# Tuning a minibinder against an I42 family protease inhibitor

The target was a bacterial protein of the protease inhibitor I42 family.

Target sequence: MIDICLGERIRIRLPENATTGYRWAIDHVDQTLIETITTEPHYPSNAVGSGGEVEFIFQSKKIGSGEIALKHWRHWEGDSSITQRFLLHFNVRS

Starting minibinder: MKASARAKLFKNEEEAERILKEMYEDFMKRYGSRMSEEKKKEFEELLRKIYEEVKRKGNAFTAQFFLFRFLERNIGEEEADRFFLAHQ

Here is the predicted structure of the unmutated complex.
Amino acid sequence: MIDICLGERIRIRLPENATTGYRWAIDHVDQTLIETITTEPHYPSNAVGSGGEVEFIFQSKKIGSGEIALKHWRHWEGDSSITQRFLLHFNVRS
Amino acid sequence: MKASARAKLFKNEEEAERILKEMYEDFMKRYGSRMSEEKKKEFEELLRKIYEEVKRKGNAFTAQFFLFRFLERNIGEEEADRFFLAHQ
Repeated sequence: MIDICLGERIRIRLPENATTGYRWAIDHVDQTLIETITTEPHYPSNAVGSGGEVEFIFQSKKIGSGEIALKHWRHWEGDSSITQRFLLHFNVRS
Repeated sequence: MKASARAKLFKNEEEAERILKEMYEDFMKRYGSRMSEEKKKEFEELLRKIYEEVKRKGNAFTAQFFLFRFLERNIGEEEADRFFLAHQ
């Protein structure tokens, strides 16, 4: 669990290889406590051959405890395609 | 003020062990003299948790979030990024 101040942002950067069709997406967030600000992929050029990443930015907007749950999947294949999960418990305080 | 994280995908337990050992040695070499014993123990525990999660789940994205947060708080965001990316 992490403690964050009201109005503070959380940045989560996860590895993602776009060529596989798999993407990180939000599985669950408590939208009364936290707001999704951006989701931005960052892929290197194909000439380098290195893996990429995706960045999620969330901002707290209400005091309370909740979680951010992300899933790595192909959305058209549904939940059975989930290969990886990210789960972060947070507490928003003033 | 914000919380920030970066995570690696480890191919297997052997790669995780190698990278975590390199991170331990590099951290102690670069920053050990500037850290209390309590902070050094905290760093070691974070690395141990990452390894245990890799063994159990095949990855450790959440545990790595806490490692990056520890680095950010103790050596700053720019230095934490450089440190984290130096160990591939």

All structures and binding effects here are model predictions, and experiments might show something different.

## 1. A5E, F65E and F66Y

The mutations A5E, F65E and F66Y were predicted to impair binding severely, and the binder could not be placed reliably. In the starting design, F65 on helix 3 rested against the target's I2, I10, F86 and L88, while its neighbour F66 met target M1, I2 and L88. Burying a charged glutamate among such oily side chains was probably costly, though the other mutations may have contributed.

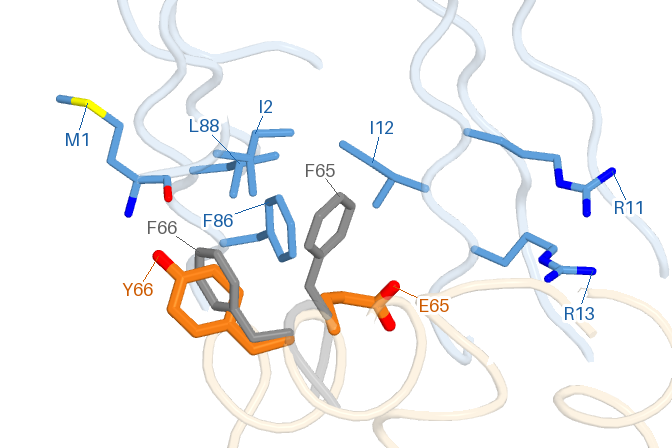
F65E and F66Y laid onto the earlier pose, with old side chains gray, new ones orange and target residues, including I2, F86 and L88, blue. The close-ups each come from a single predicted structure, whose polar contacts are dashed; the text counts only contacts that most of the models share.

## 2. A5D and F68Y

With A5D and F68Y, the design was predicted to bind far worse than the start, and no dependable pose emerged. The binder's A5 had formed backbone hydrogen bonds with target R11 and R13, while F68 only grazed R13. Aspartate might seem a natural partner for arginines, but it is poorly suited to strand-like backbone pairing and may have disturbed those bonds.

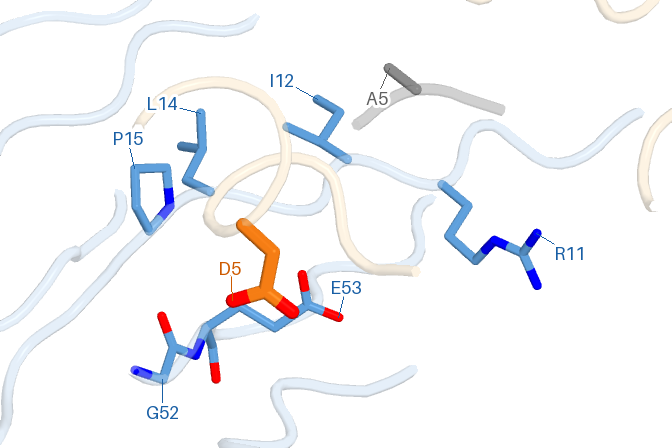
A5D laid onto the earlier pose, near target R11, L14, P15 and E53.

## 3. M1L, L9W and F66M

Combining M1L, L9W and F66M had a strongly positive predicted effect. The binder's loop residue L9 had touched only target P15, whereas tryptophan also reached H72 and Q84. Binder position 1 moved from target E8 to R9 and R11, and M66 kept only the contact with target I2.

Tryptophan's broad ring plausibly helped by covering more surface, but its share cannot be separated from the others. All three mutations were carried forward.

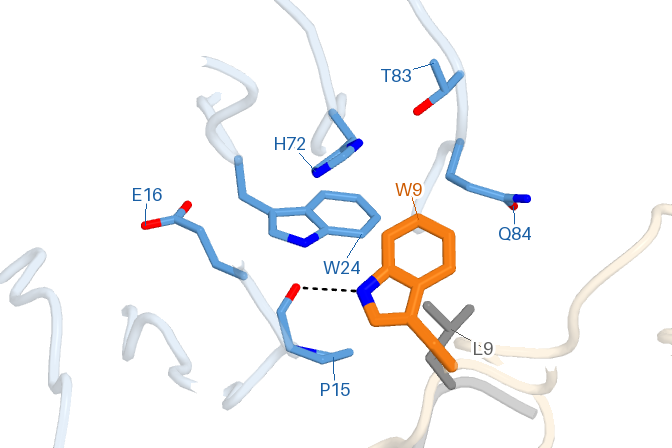
L9W beside target P15, H72 and Q84.

## 4. W9D and F61I

The design carrying W9D and F61I was predicted to bind much worse than design 3, the best design so far. Aspartate kept target P15 but lost H72 and Q84. On helix 3, F61 had nestled among the target's L14, P15, W24 and Q84, while isoleucine met only F86. The smaller side chains apparently could not fill the space the rings had occupied.

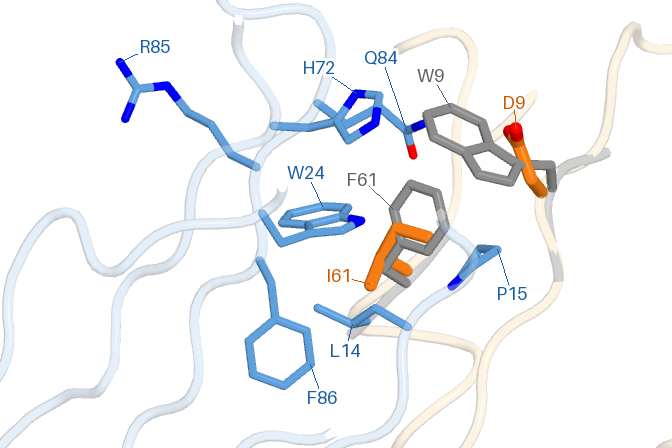
F61I and W9D with target P15, W24, H72, Q84 and F86.

## 5. G58S and F65L

For G58S and F65L, the predicted effect was strongly negative. Leucine held on to target F86 and L88 but lost I2, I10 and I12, and the binder's R69 lost its hydrogen bond to the backbone of target D3. Binder position 58 had little contact before or after. This suggests that position 65 needs reach as well as hydrophobicity.

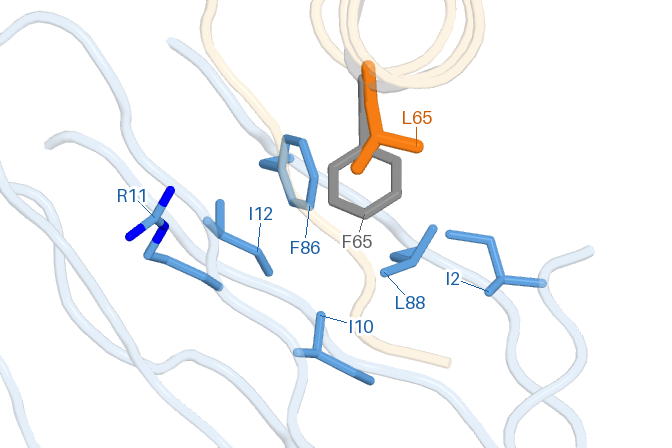
F65L among target I2, I10, I12, F86 and L88.

## 6. S4G and A7Y

Together, S4G and A7Y were predicted to improve binding. The binder's A7 had paired its backbone with target R13, whereas tyrosine lay against R13 and L14. Position 4 stayed peripheral. The pose shifted, and binder A3 and A5 gave up backbone bonds to the target's R9–R11 stretch. In exchange, A5 met target P15, T62 met target F86, and R69 formed a salt bridge with target E8.

Glycine's flexibility may have helped the loop settle around the new ring. Both mutations were kept.

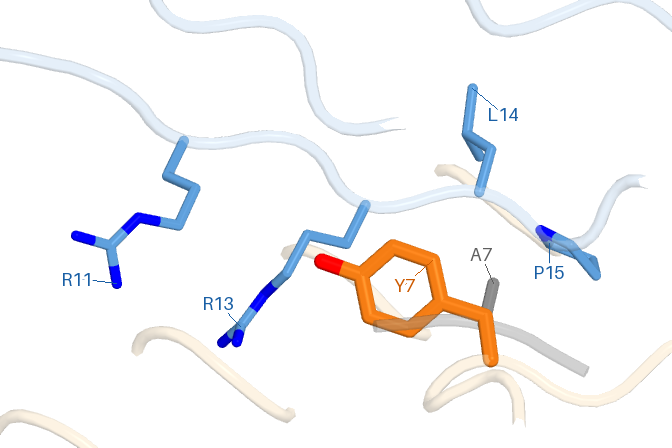
A7Y alongside target R11, R13, L14 and P15.

## 7. K2S and M66F

K2S and M66F were predicted to impair binding greatly relative to design 6. Phenylalanine regained the contacts with target M1 and L88 that methionine lacked, and the previously unengaged binder position 2 brushed target H42 and P44. These added contacts do not explain the loss.

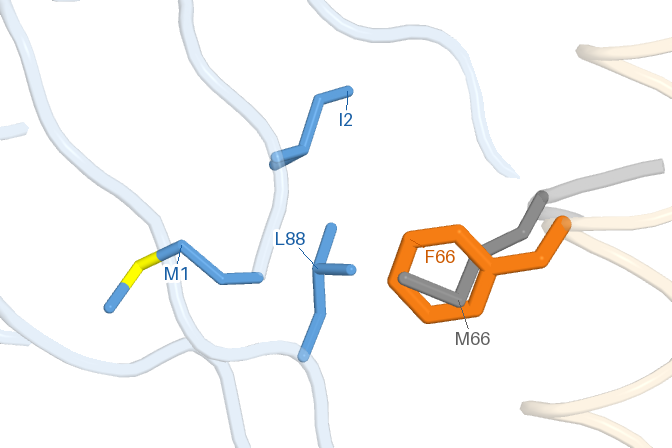
M66F next to target M1, I2 and L88.

## 8. F65Y and M66E

Introducing F65Y and M66E had a large negative predicted effect. In a shifted pose, tyrosine hydrogen-bonded to the backbone of target R11 but lost I12 and F86. Glutamate only skimmed target M1 and I2, where methionine had sat against I2. Both mutations brought polar groups to a hydrophobic surface, probably at a cost the new bond could not repay.

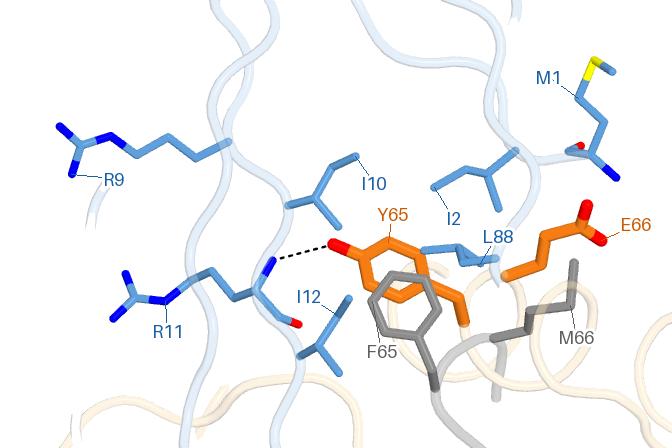
F65Y and M66E with target I2, I10, R11, I12 and L88.

## 9. F61T and R73K

A design with F61T and R73K was predicted to bind far worse. The pose moved, and threonine left the target's L14, P15, W24 and Q84 for F86 and a hydrogen bond to the L87 backbone. Lysine, although still positive, did not keep binder R73's salt bridge with target E8. Either loss could have mattered.

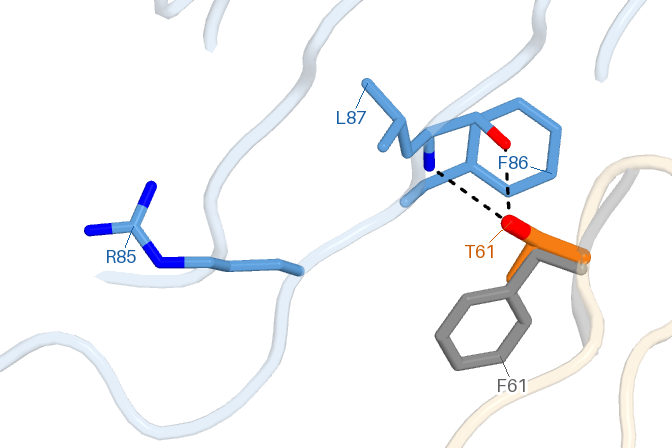
F61T near target R85, F86 and L87, with the old binder laid onto the new pose.

## 10. G4I and T62L

The predicted effect of G4I with T62L was sharply negative. Leucine still touched target F86 but lost the hydrogen bond to the L87 backbone, having no hydroxyl to offer. Isoleucine at binder position 4 found no lasting partner. The pose also shifted, with binder A5 losing target P15 and binder R6 losing target R13.

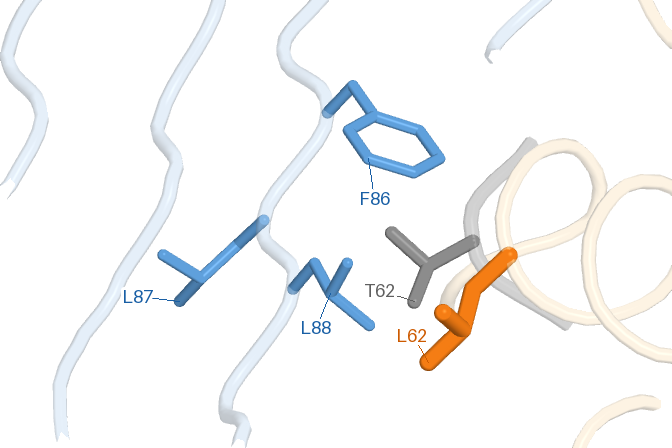
T62L beside target F86, L87 and L88.

## 11. R6A and T62L

Pairing R6A with T62L was predicted to impair binding heavily. Alanine gave up the arginine's salt bridge with target E53 and its contact with R13, while leucine again lost the bond to target L87. That shared loss suggests the threonine hydroxyl was useful, although T62L was never tried alone.

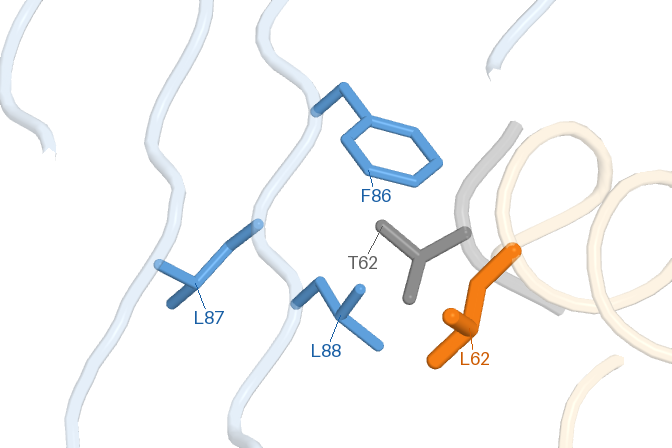
T62L with the target's F86, L87 and L88.

## 12. F61I, M66E and F68Y

With F61I, M66E and F68Y, the binder was predicted to bind much worse, and its position on the target was uncertain. These helix 3 residues had contacted the target's W24 patch, I2 and R13, respectively. Removing a ring from one hydrophobic patch while bringing a charge to another is a plausible cause.

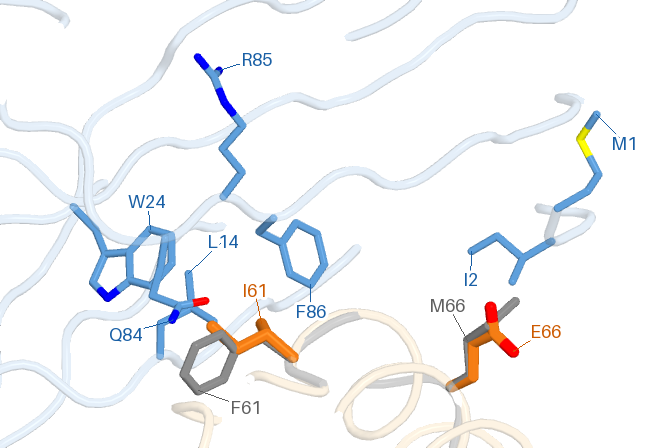
F61I and M66E laid onto the earlier pose, near target I2, L14, W24 and Q84.

## 13. R6E and W9V

R6E and W9V had a negative predicted effect. Reversing the charge at binder position 6 removed a like-charge pairing with target R13 but created another with E53, formerly its salt-bridge partner. Valine made only glancing contact with target P15 and lost H72 and Q84. Repulsion and reduced coverage may both have contributed.

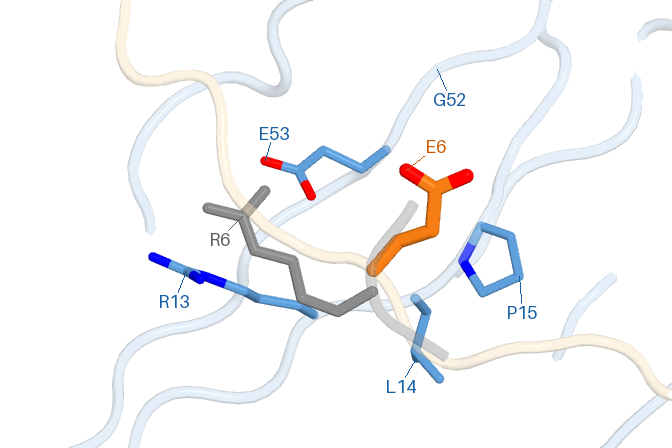
R6E among target R13, P15 and E53.

## 14. Y7F and D81E

The design with Y7F and D81E was predicted to bind better than design 6. Phenylalanine only lightly touched target R13, L14, P15 and E53, while glutamate on helix 4 preserved aspartate's salt bridge to target R13. The binder's R6 and R73 lost their salt bridges.

The contacts do not readily explain the gain, though the longer glutamate might reach R13 more comfortably. This became the best design so far.

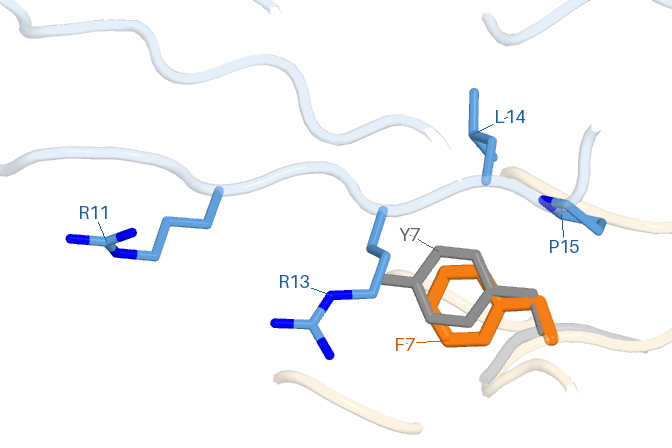
Y7F beside target R11, R13, L14 and P15.

## 15. K2A and N59D

K2A and N59D were predicted to impair binding severely compared with design 14. Locally, little changed: alanine brushed target R13, and aspartate made fuller contact with target Q84 than asparagine had. However, binder A5 lost target P15 and E53, and binder R6 lost its backbone hydrogen bond to E53. The damage may therefore have been indirect, through a rearranged loop.

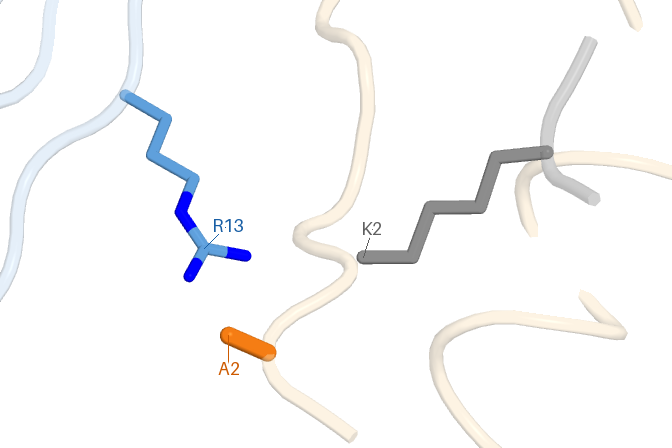
K2A near target R13, with the old binder laid onto the new pose.

## 16. F7L, F61E and Q64L

For F7L, F61E and Q64L, the predicted effect was strongly negative, with no trustworthy pose to inspect. Binder F7 had made only light contacts, and Q64 no consistent ones. Suspicion therefore falls mainly on F61E, which put a charge where a ring had lain against target L14, P15 and W24.

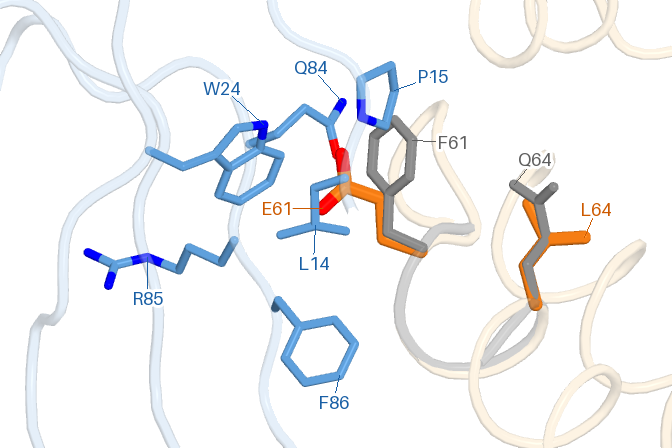
F61E and Q64L laid onto the earlier pose, near target L14, P15, W24 and Q84.

## 17. G58A and F65R

After G58A and F65R, the design was predicted to bind far worse, and its placement was unreliable. Binder G58 had scarcely met target Q84, whereas F65 had covered target I10, I12, F86 and L88. Arginine is long, but its charged tip was probably as unwelcome there as glutamate's.

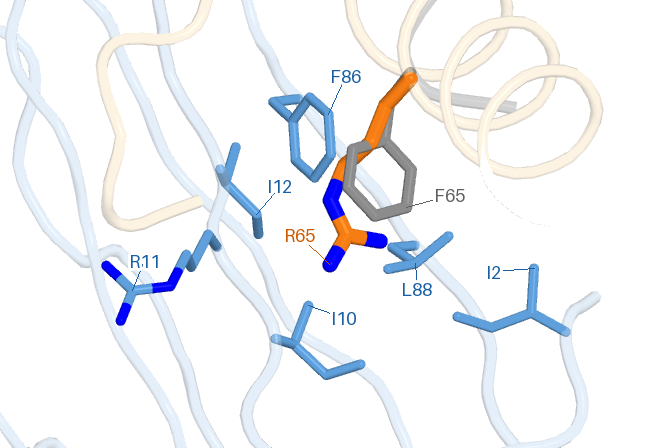
F65R laid onto the earlier pose, among target I10, I12, F86 and L88.

## What this target wants from a binder

Design 14 was the best overall and was predicted to bind far better than the start. It carried M1L, S4G, A7F, L9W, F66M and D81E.

Final sequence: LKAGARFKWFKNEEEAERILKEMYEDFMKRYGSRMSEEKKKEFEELLRKIYEEVKRKGNAFTAQFMLFRFLERNIGEEEAERFFLAHQ

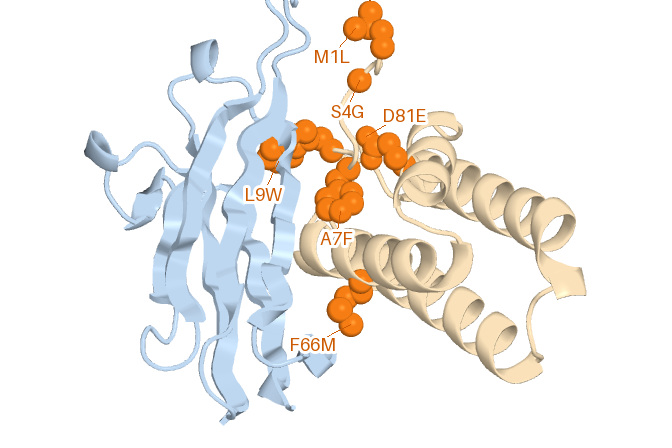
The final complex, with the target pale blue, the binder pale orange and side chains that differ from the start as orange spheres.

The predictions favor a binder anchored by aromatic rings: F61 against target L14, P15, W24 and Q84, F65 against target I10, I12, F86 and L88, and W9 across target P15, H72 and Q84. Methionine at binder position 66 appears sufficient to cover target I2.

Around this core, they favor well-placed polar groups. Binder T62 bonded to the backbone of target L87, R69 engaged target D3 and E8, and an acidic residue at position 81 paired with target R13. In the binder's loop, the favored combination was G4, A5, R6 and a ring at position 7.

Mutations always came in groups, so these individual roles remain inferences. Still, every design that replaced binder W9, F61, T62 or F65 was predicted to bind worse. The predictions argue against shrinking the aromatic anchors, removing the hydroxyl at position 62, or bringing charged or polar groups onto the target's hydrophobic patches.